# Designing a minibinder against D,D-heptose 1,7-bisphosphate phosphatase

The target was D,D-heptose 1,7-bisphosphate phosphatase from Myxococcota.

Target sequence: MIVHVPDRSRLRAGDHPRAALFLDRDGVLMEDVHFARSADDVRVLPRTREALDAVRADFALVVVTNQSGLARGFFDEEALAAMHAKLDEACALDAFYACPHHPEGAVARWASTCACRKPEPGLLLAAAEAHDLALDRSVMIGDAPRDVEAGRRAGVRSLLLENGHSLFEALEWIR

Starting binder: MEELYEAAMKFLSPEQAKVVKAYSGEIEKILEAAEEIDGDDDDIIAVIYERLKAIADSGGEPNEDVIKEAISKLKSL

Predicted structure:
């Protein structure tokens, strides 16, 4: 997995183990443009910062995302870092956990099965271990069944963000 | 399906995209098969992309074996 913790991250803030909000990236924080590959593809969804600001006192904000475009050679790690830097500038997130793997990938080092490609729970479990997060007080929000299943396998309550519903609306439900 | 096709087209060069647009009949068969698959969008897009690229690199319509392989791959997702 590829991990990025921003310099201004608040992962160490407050009492531990800390509750986390695990967030899918595409279709939850930003437009899903299918294999986003540069910072120019990062288009933050409306009211996303407002929604996150309302809950950041209560949760560590951890992105958990499948990025098989790395395995397929559609973009590289430098491009991924640039995308996440732009997303962090807009959203003020605490950590990014990305799975670069796909068994049918063209890039040899990422062309494998793994424990981190959702619905596998590895991204959530790794973040919780690294940052002393309380999974039983955490929530996973994603827009696909694989996100809900990854949360379930990690012992994390999960919410499916359905068509027509915003992250802002979803976060009101967990407060 | 139009969204997933457009996503796959983004990874072709302008030259490849021009060739692909000239061969609508084979593309339609691939897209029709993809519409019936209840799978991961990224995996579907990747299969579509690989087939569009094969059409572009051949300079023309692929043979029936390439189309059958694409449809079989989509159905296995």

All structures and binding outcomes here were computed, and none was measured.

## Around the target's His34

Round 1 made the mutation Leu4→Tyr in the binder's first helix, and predicted affinity increased. Leucine had only grazed the target's His34, and tyrosine did the same, so the contacts did not explain the gain. This design became the reference, the running best against which the next variant was judged.

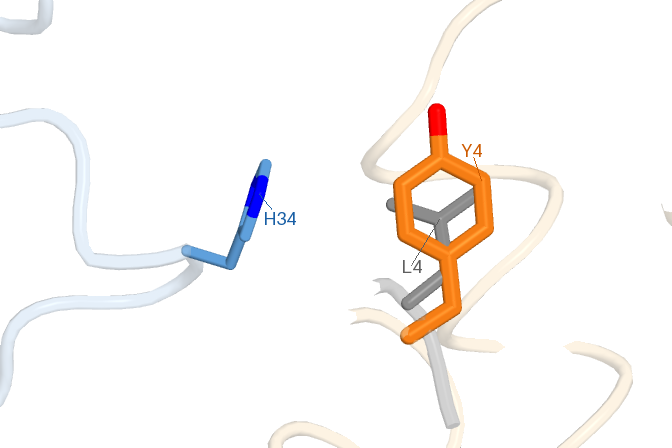
Leu4→Tyr beside His34, with the old side chain in gray, the new one in orange and the target in blue. These views use one predicted model apiece and draw its polar contacts as dashes; the text goes by what most predictions agree on, which may be fewer bonds.

In round 2, Glu3→Arg + Asp41→Tyr + Asp42→Asn + Ile45→Phe ranked far lower. Glu3 had hydrogen-bonded to the target's His34, Asp41 and Ile45 had rested against that ring, and Asp42 and Ile45 had touched the neighboring Phe35. The variant could not be placed reliably. Larger side chains may have crowded this patch, but no mutation could be singled out.

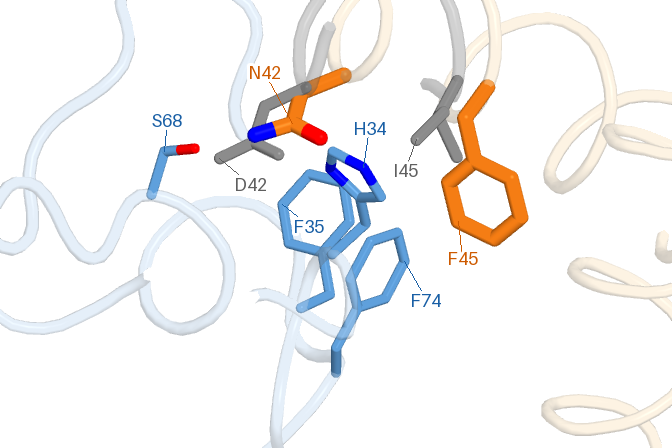
Asp42→Asn and Ile45→Phe with the target's His34, Phe35, Ser68 and Phe74.

## Facing the target's Arg72 and Phe74

Round 3 tested Ala46→Asp alone, which was predicted to diminish binding sharply. Alanine, in helix 4, had sat against the target's Arg72. Aspartate kept that contact and added a salt bridge to it. The ion pair evidently did not pay for the change, perhaps because a larger, charged group was hard to accommodate where a methyl had been.

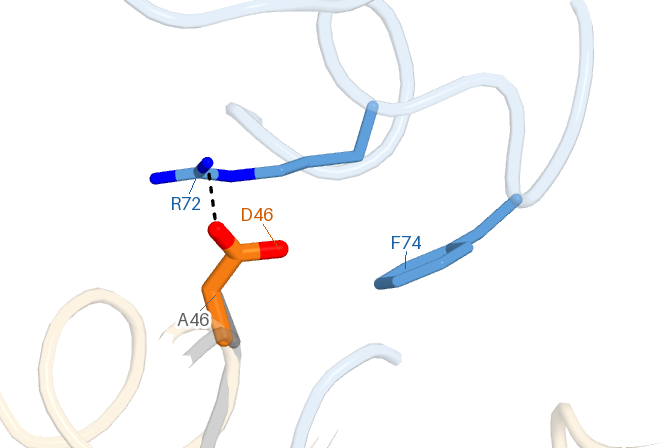
Ala46→Asp with the target's Arg72 and Phe74.

With Tyr4→Arg + Ile45→Val + Ala46→Gly + Tyr49→Arg in round 4, predicted affinity fell steeply, and no dependable binding mode emerged. The mutations trimmed the side chains touching the target's His34, Phe35 and Arg72, and replaced the aromatic partner of its Phe74. Adding arginines opposite an arginine-rich surface may also have hurt, though these effects were not separable.

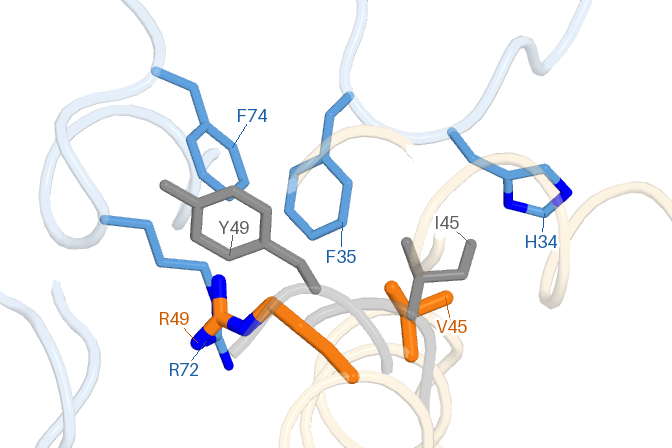
Ile45→Val and Tyr49→Arg with the target's His34, Phe35, Arg72 and Phe74.

Round 5, Ala7→Gly + Phe11→Val + Asp41→Thr + Tyr49→Leu, ranked far below the reference. Ala7 and Asp41 had lain against the target's His34, Phe11 against its Phe35, Arg37 and Phe74, and Tyr49 against Phe74. The new complex was too uncertain to read, but thinning so much packing at once was a plausible cause.

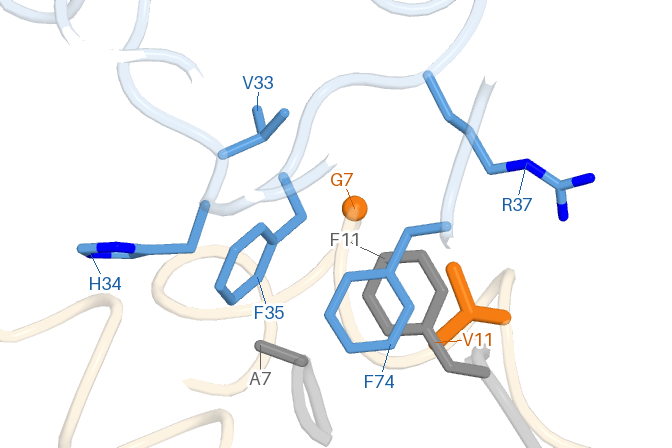
Phe11→Val and Ala7→Gly with the target's Val33, His34, Phe35, Arg37 and Phe74.

## The binder's aspartates and first helix

Round 6 combined Tyr4→Asn + Phe11→Leu + Asp41→Ala + Asp43→Asn, and predicted affinity decreased greatly. The binder's Asp43 had formed salt bridges with the target's Arg72 and Arg117 and a hydrogen bond with its His102. Asparagine keeps roughly the shape but loses the charge, making it a reasonable suspect. With other changes present and no trustworthy pose, it remained only that.

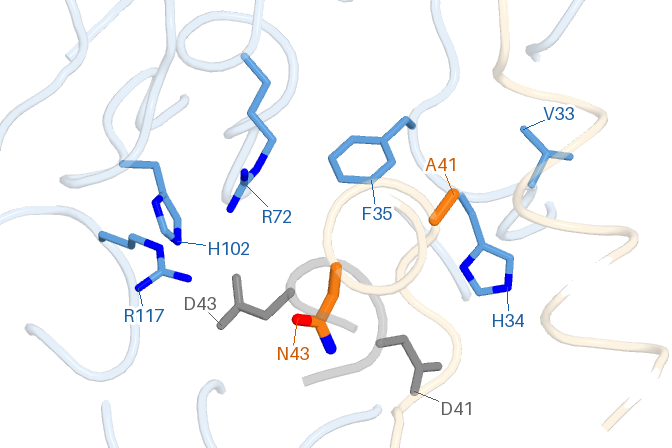
Asp43→Asn and Asp41→Ala, overlaid on the earlier design's pose, with the target's His34, Phe35, Arg72, His102 and Arg117.

Round 7 introduced only Asp43→Leu, which ranked far lower. Here one substitution was enough to leave the binder without a well-defined position on the target. Leucine can neither pair with arginine nor hydrogen-bond through its side chain, so the result suggested that the carboxylate among the target's Arg72, His102 and Arg117 anchored the interface.

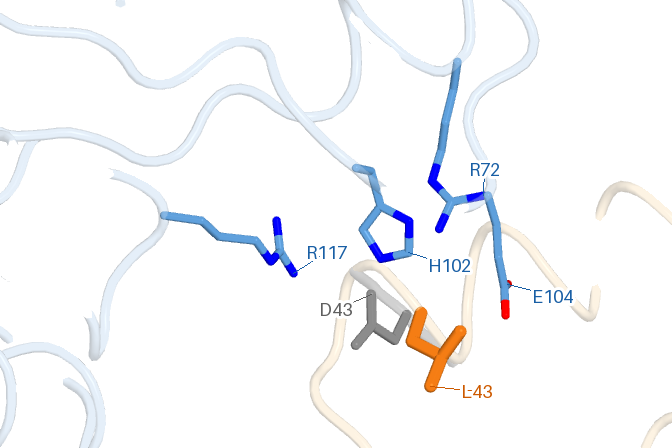
Asp43→Leu with the target's Arg72, His102, Glu104 and Arg117.

In round 8, Lys10→Arg + Phe11→Leu + Ile37→Val was predicted to boost binding. Like lysine, Arg10 hydrogen-bonded to the backbone of the target's Val33, and its own backbone still bonded to the target's Arg37, but the bond to the His34 backbone disappeared. Leu11 kept a hydrophobic hold on the target's Phe35 and Phe74 while letting go of Arg37. The binder's residue 37, in a loop, had no lasting target contact in either form.

These contacts offered no clear reason for the gain, though they showed that position 11 need not be aromatic. All three mutations were carried into the new reference.

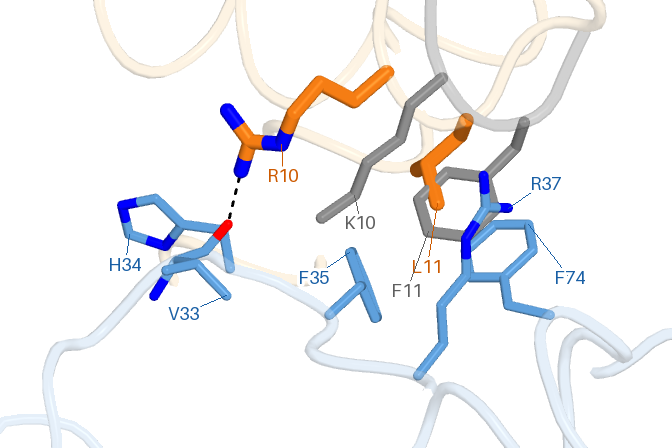
Lys10→Arg and Phe11→Leu with the target's Val33, His34, Phe35, Arg37 and Phe74.

Predicted affinity dropped heavily in round 9, with Glu3→Asp + Arg10→Ala + Leu11→His + Asp43→Asn. The set shortened a hydrogen-bonding partner of the target's His34, removed the side chain reaching its Val33, put a polar ring by its phenylalanines and neutralized the binder's Asp43. No convincing complex was obtained, and any of these could have contributed.

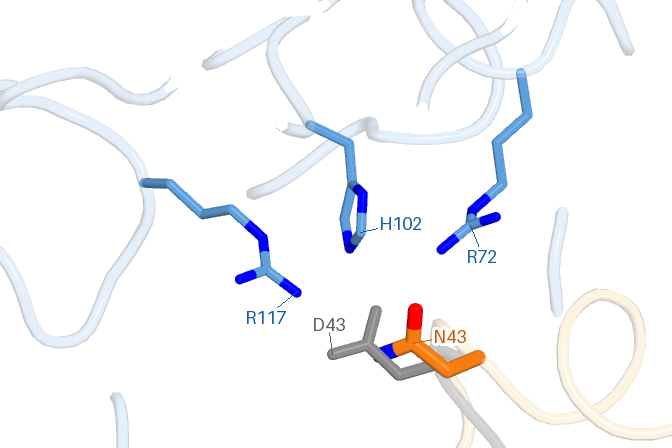
Asp43→Asn, superimposed on the earlier design's pose, with the target's Arg72, His102 and Arg117.

Round 10 brought Glu3→Asn + Arg10→Leu + Asp40→Thr + Asp43→Asn and ranked much lower, with the binder's placement unresolved. Asp40, in the loop before helix 4, had been salt-bridged to the target's Arg117 and Arg146. Neutralizing it along with Asp43 probably left the arginine cluster poorly compensated, although the hydrogen bonds from binder positions 3 and 10 were disturbed too.

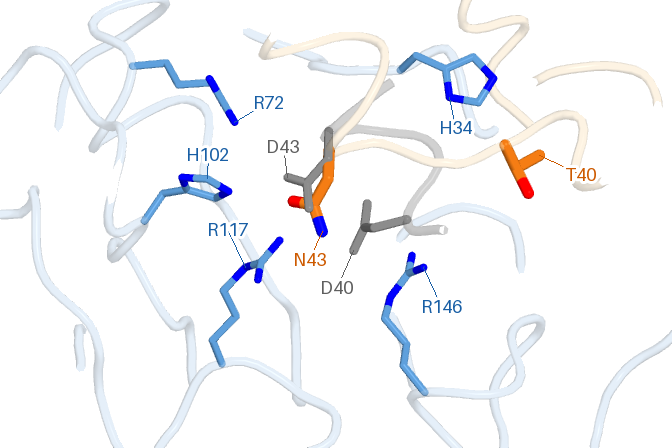
Asp43→Asn and Asp40→Thr, set on the earlier design's pose, with the target's Arg72, His102, Arg117 and Arg146.

## Helix 4 and the binder's periphery

Round 11 tried Ala46→Leu, and predicted affinity decreased markedly. Leucine reached beyond the target's Arg72 to Phe35 and Phe74, but the binder's Asp43 lost its salt bridge with Arg72. The extra bulk may have pushed the pair apart. Since aspartate had also fared badly at position 46, size seemed a better common explanation than polarity. The reference kept its alanine.

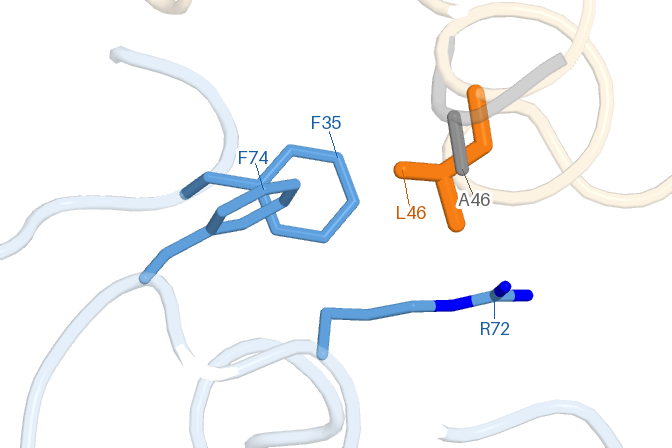
Ala46→Leu with the target's Phe35, Arg72 and Phe74.

Lys21→Glu, in round 12, left predicted affinity essentially unchanged. Neither side chain at this helix 2 position engaged the target consistently, which suggested that negative charge mattered through specific pairings. The mutation was not kept.

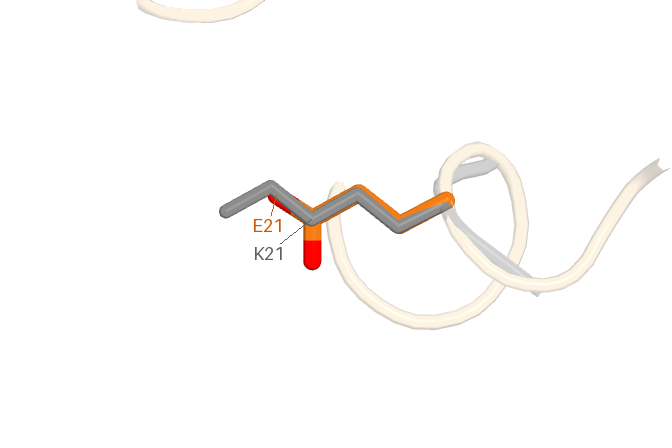
Lys21→Glu, with no target residue near enough to be drawn.

The round 13 variant, Arg10→Leu + Leu11→Asn + Asp41→Asn + Ala46→Ile, ranked far lower and gave no reliable pose. In the reference, Asp41 lay near the target's Asp32, so neutralizing it might have eased repulsion. Any such benefit was presumably outweighed by losing the Arg10 side-chain hydrogen bond, making position 11 polar or enlarging position 46.

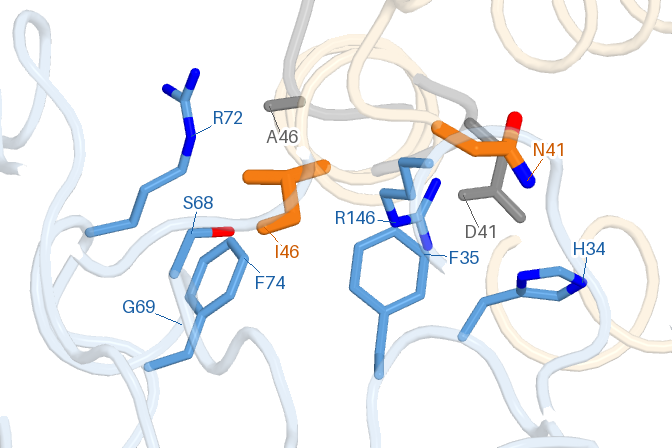
Ala46→Ile and Asp41→Asn with the target's His34, Phe35, Arg72, Phe74 and Arg146.

In round 14, Asp41→Glu + Asp42→Ser + Asp43→Leu + Ala46→Leu was predicted to diminish binding severely, and the complex was again ill-defined. Glu41 retained a negative charge at the position near the target's Asp32, and Ser42 shortened a side chain that had touched its Phe35. Each leucine had already been very costly alone, so little could be learned about positions 41 and 42.

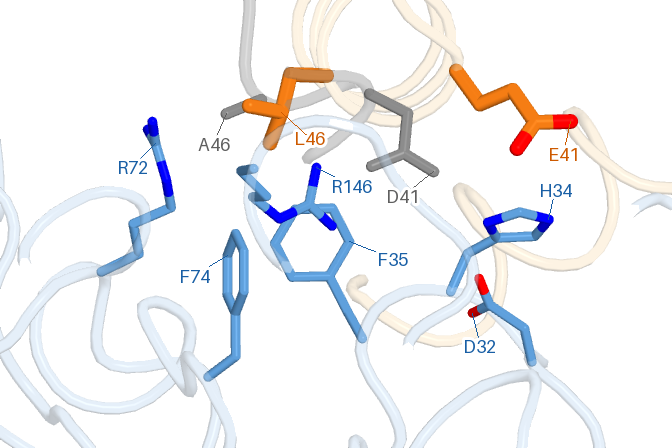
Ala46→Leu and Asp41→Glu with the target's Asp32, His34, Phe35, Arg72, Phe74 and Arg146.

Round 15 made Gly39→Ala + Ile45→Val + Arg51→Gly + Ser76→Ala, and predicted affinity increased. Only position 45 was in steady contact with the target, where valine preserved isoleucine's packing against His34 and Phe35. Elsewhere, the binder's Tyr4 settled onto the target's His34, Leu11 reached its Arg37, and Ala46 met its Phe35. A salt bridge from the binder's Lys73 to the target's Glu104 was lost.

The binder may have seated more closely, but no single mutation could take the credit. All four were kept, and Ile45→Val, also present in round 4, was evidently tolerable in this setting.

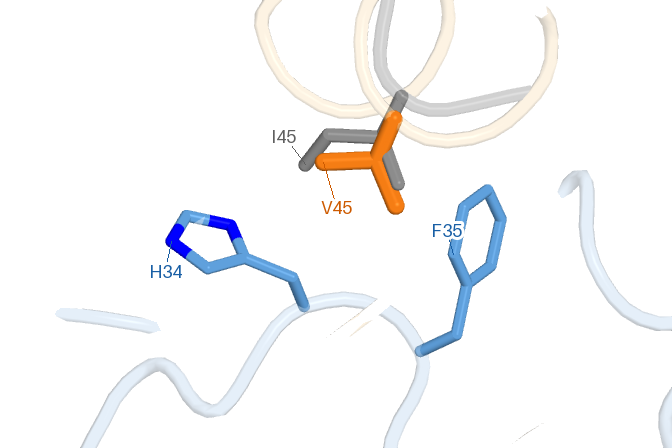
Ile45→Val with the target's His34 and Phe35.

## The interface as a whole

The round 15 design was the best overall, ranking far higher than the start, with a confidently predicted interface. It carried Leu4→Tyr + Lys10→Arg + Phe11→Leu + Ile37→Val + Gly39→Ala + Ile45→Val + Arg51→Gly + Ser76→Ala.

Final binder: MEEYYEAAMRLLSPEQAKVVKAYSGEIEKILEAAEEVDADDDDIVAVIYEGLKAIADSGGEPNEDVIKEAISKLKAL

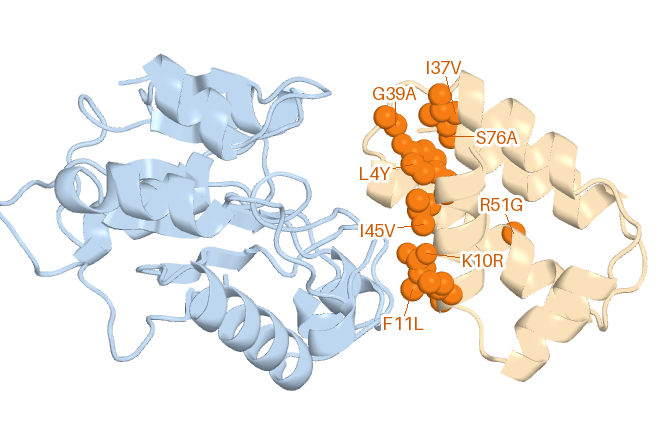
The final complex, with the target in pale blue, the binder in pale orange and the side chains that differ from the start as orange spheres.

For this target, the predictions favor carboxylates facing its arginines. The clearest case was the binder's Asp43, held by Arg72, Arg117 and His102. Asp40 paired with Arg117 and Arg146, and in the final model Asp41 also bridged to Arg146 and hydrogen-bonded to His34, although it and Asp42 lay close to the target's like-charged Asp32.

They also favor moderate nonpolar side chains over the target's His34, Phe35 and Phe74, supplied by the binder's Ala7, Leu11 and Val45, with Tyr4 and Tyr49 adding aromatic contacts. Hydrogen bonds from the binder's Glu3 to His34 and from its Arg10 to the Val33 backbone completed the site. Most of these preferences rest on modelled contacts and combined mutations.

The firmest warnings came from single mutations: avoid a hydrophobic replacement for the binder's Asp43, and keep position 46 as small as alanine. At that position, neither a new salt bridge nor extra packing prevented a large loss of predicted affinity.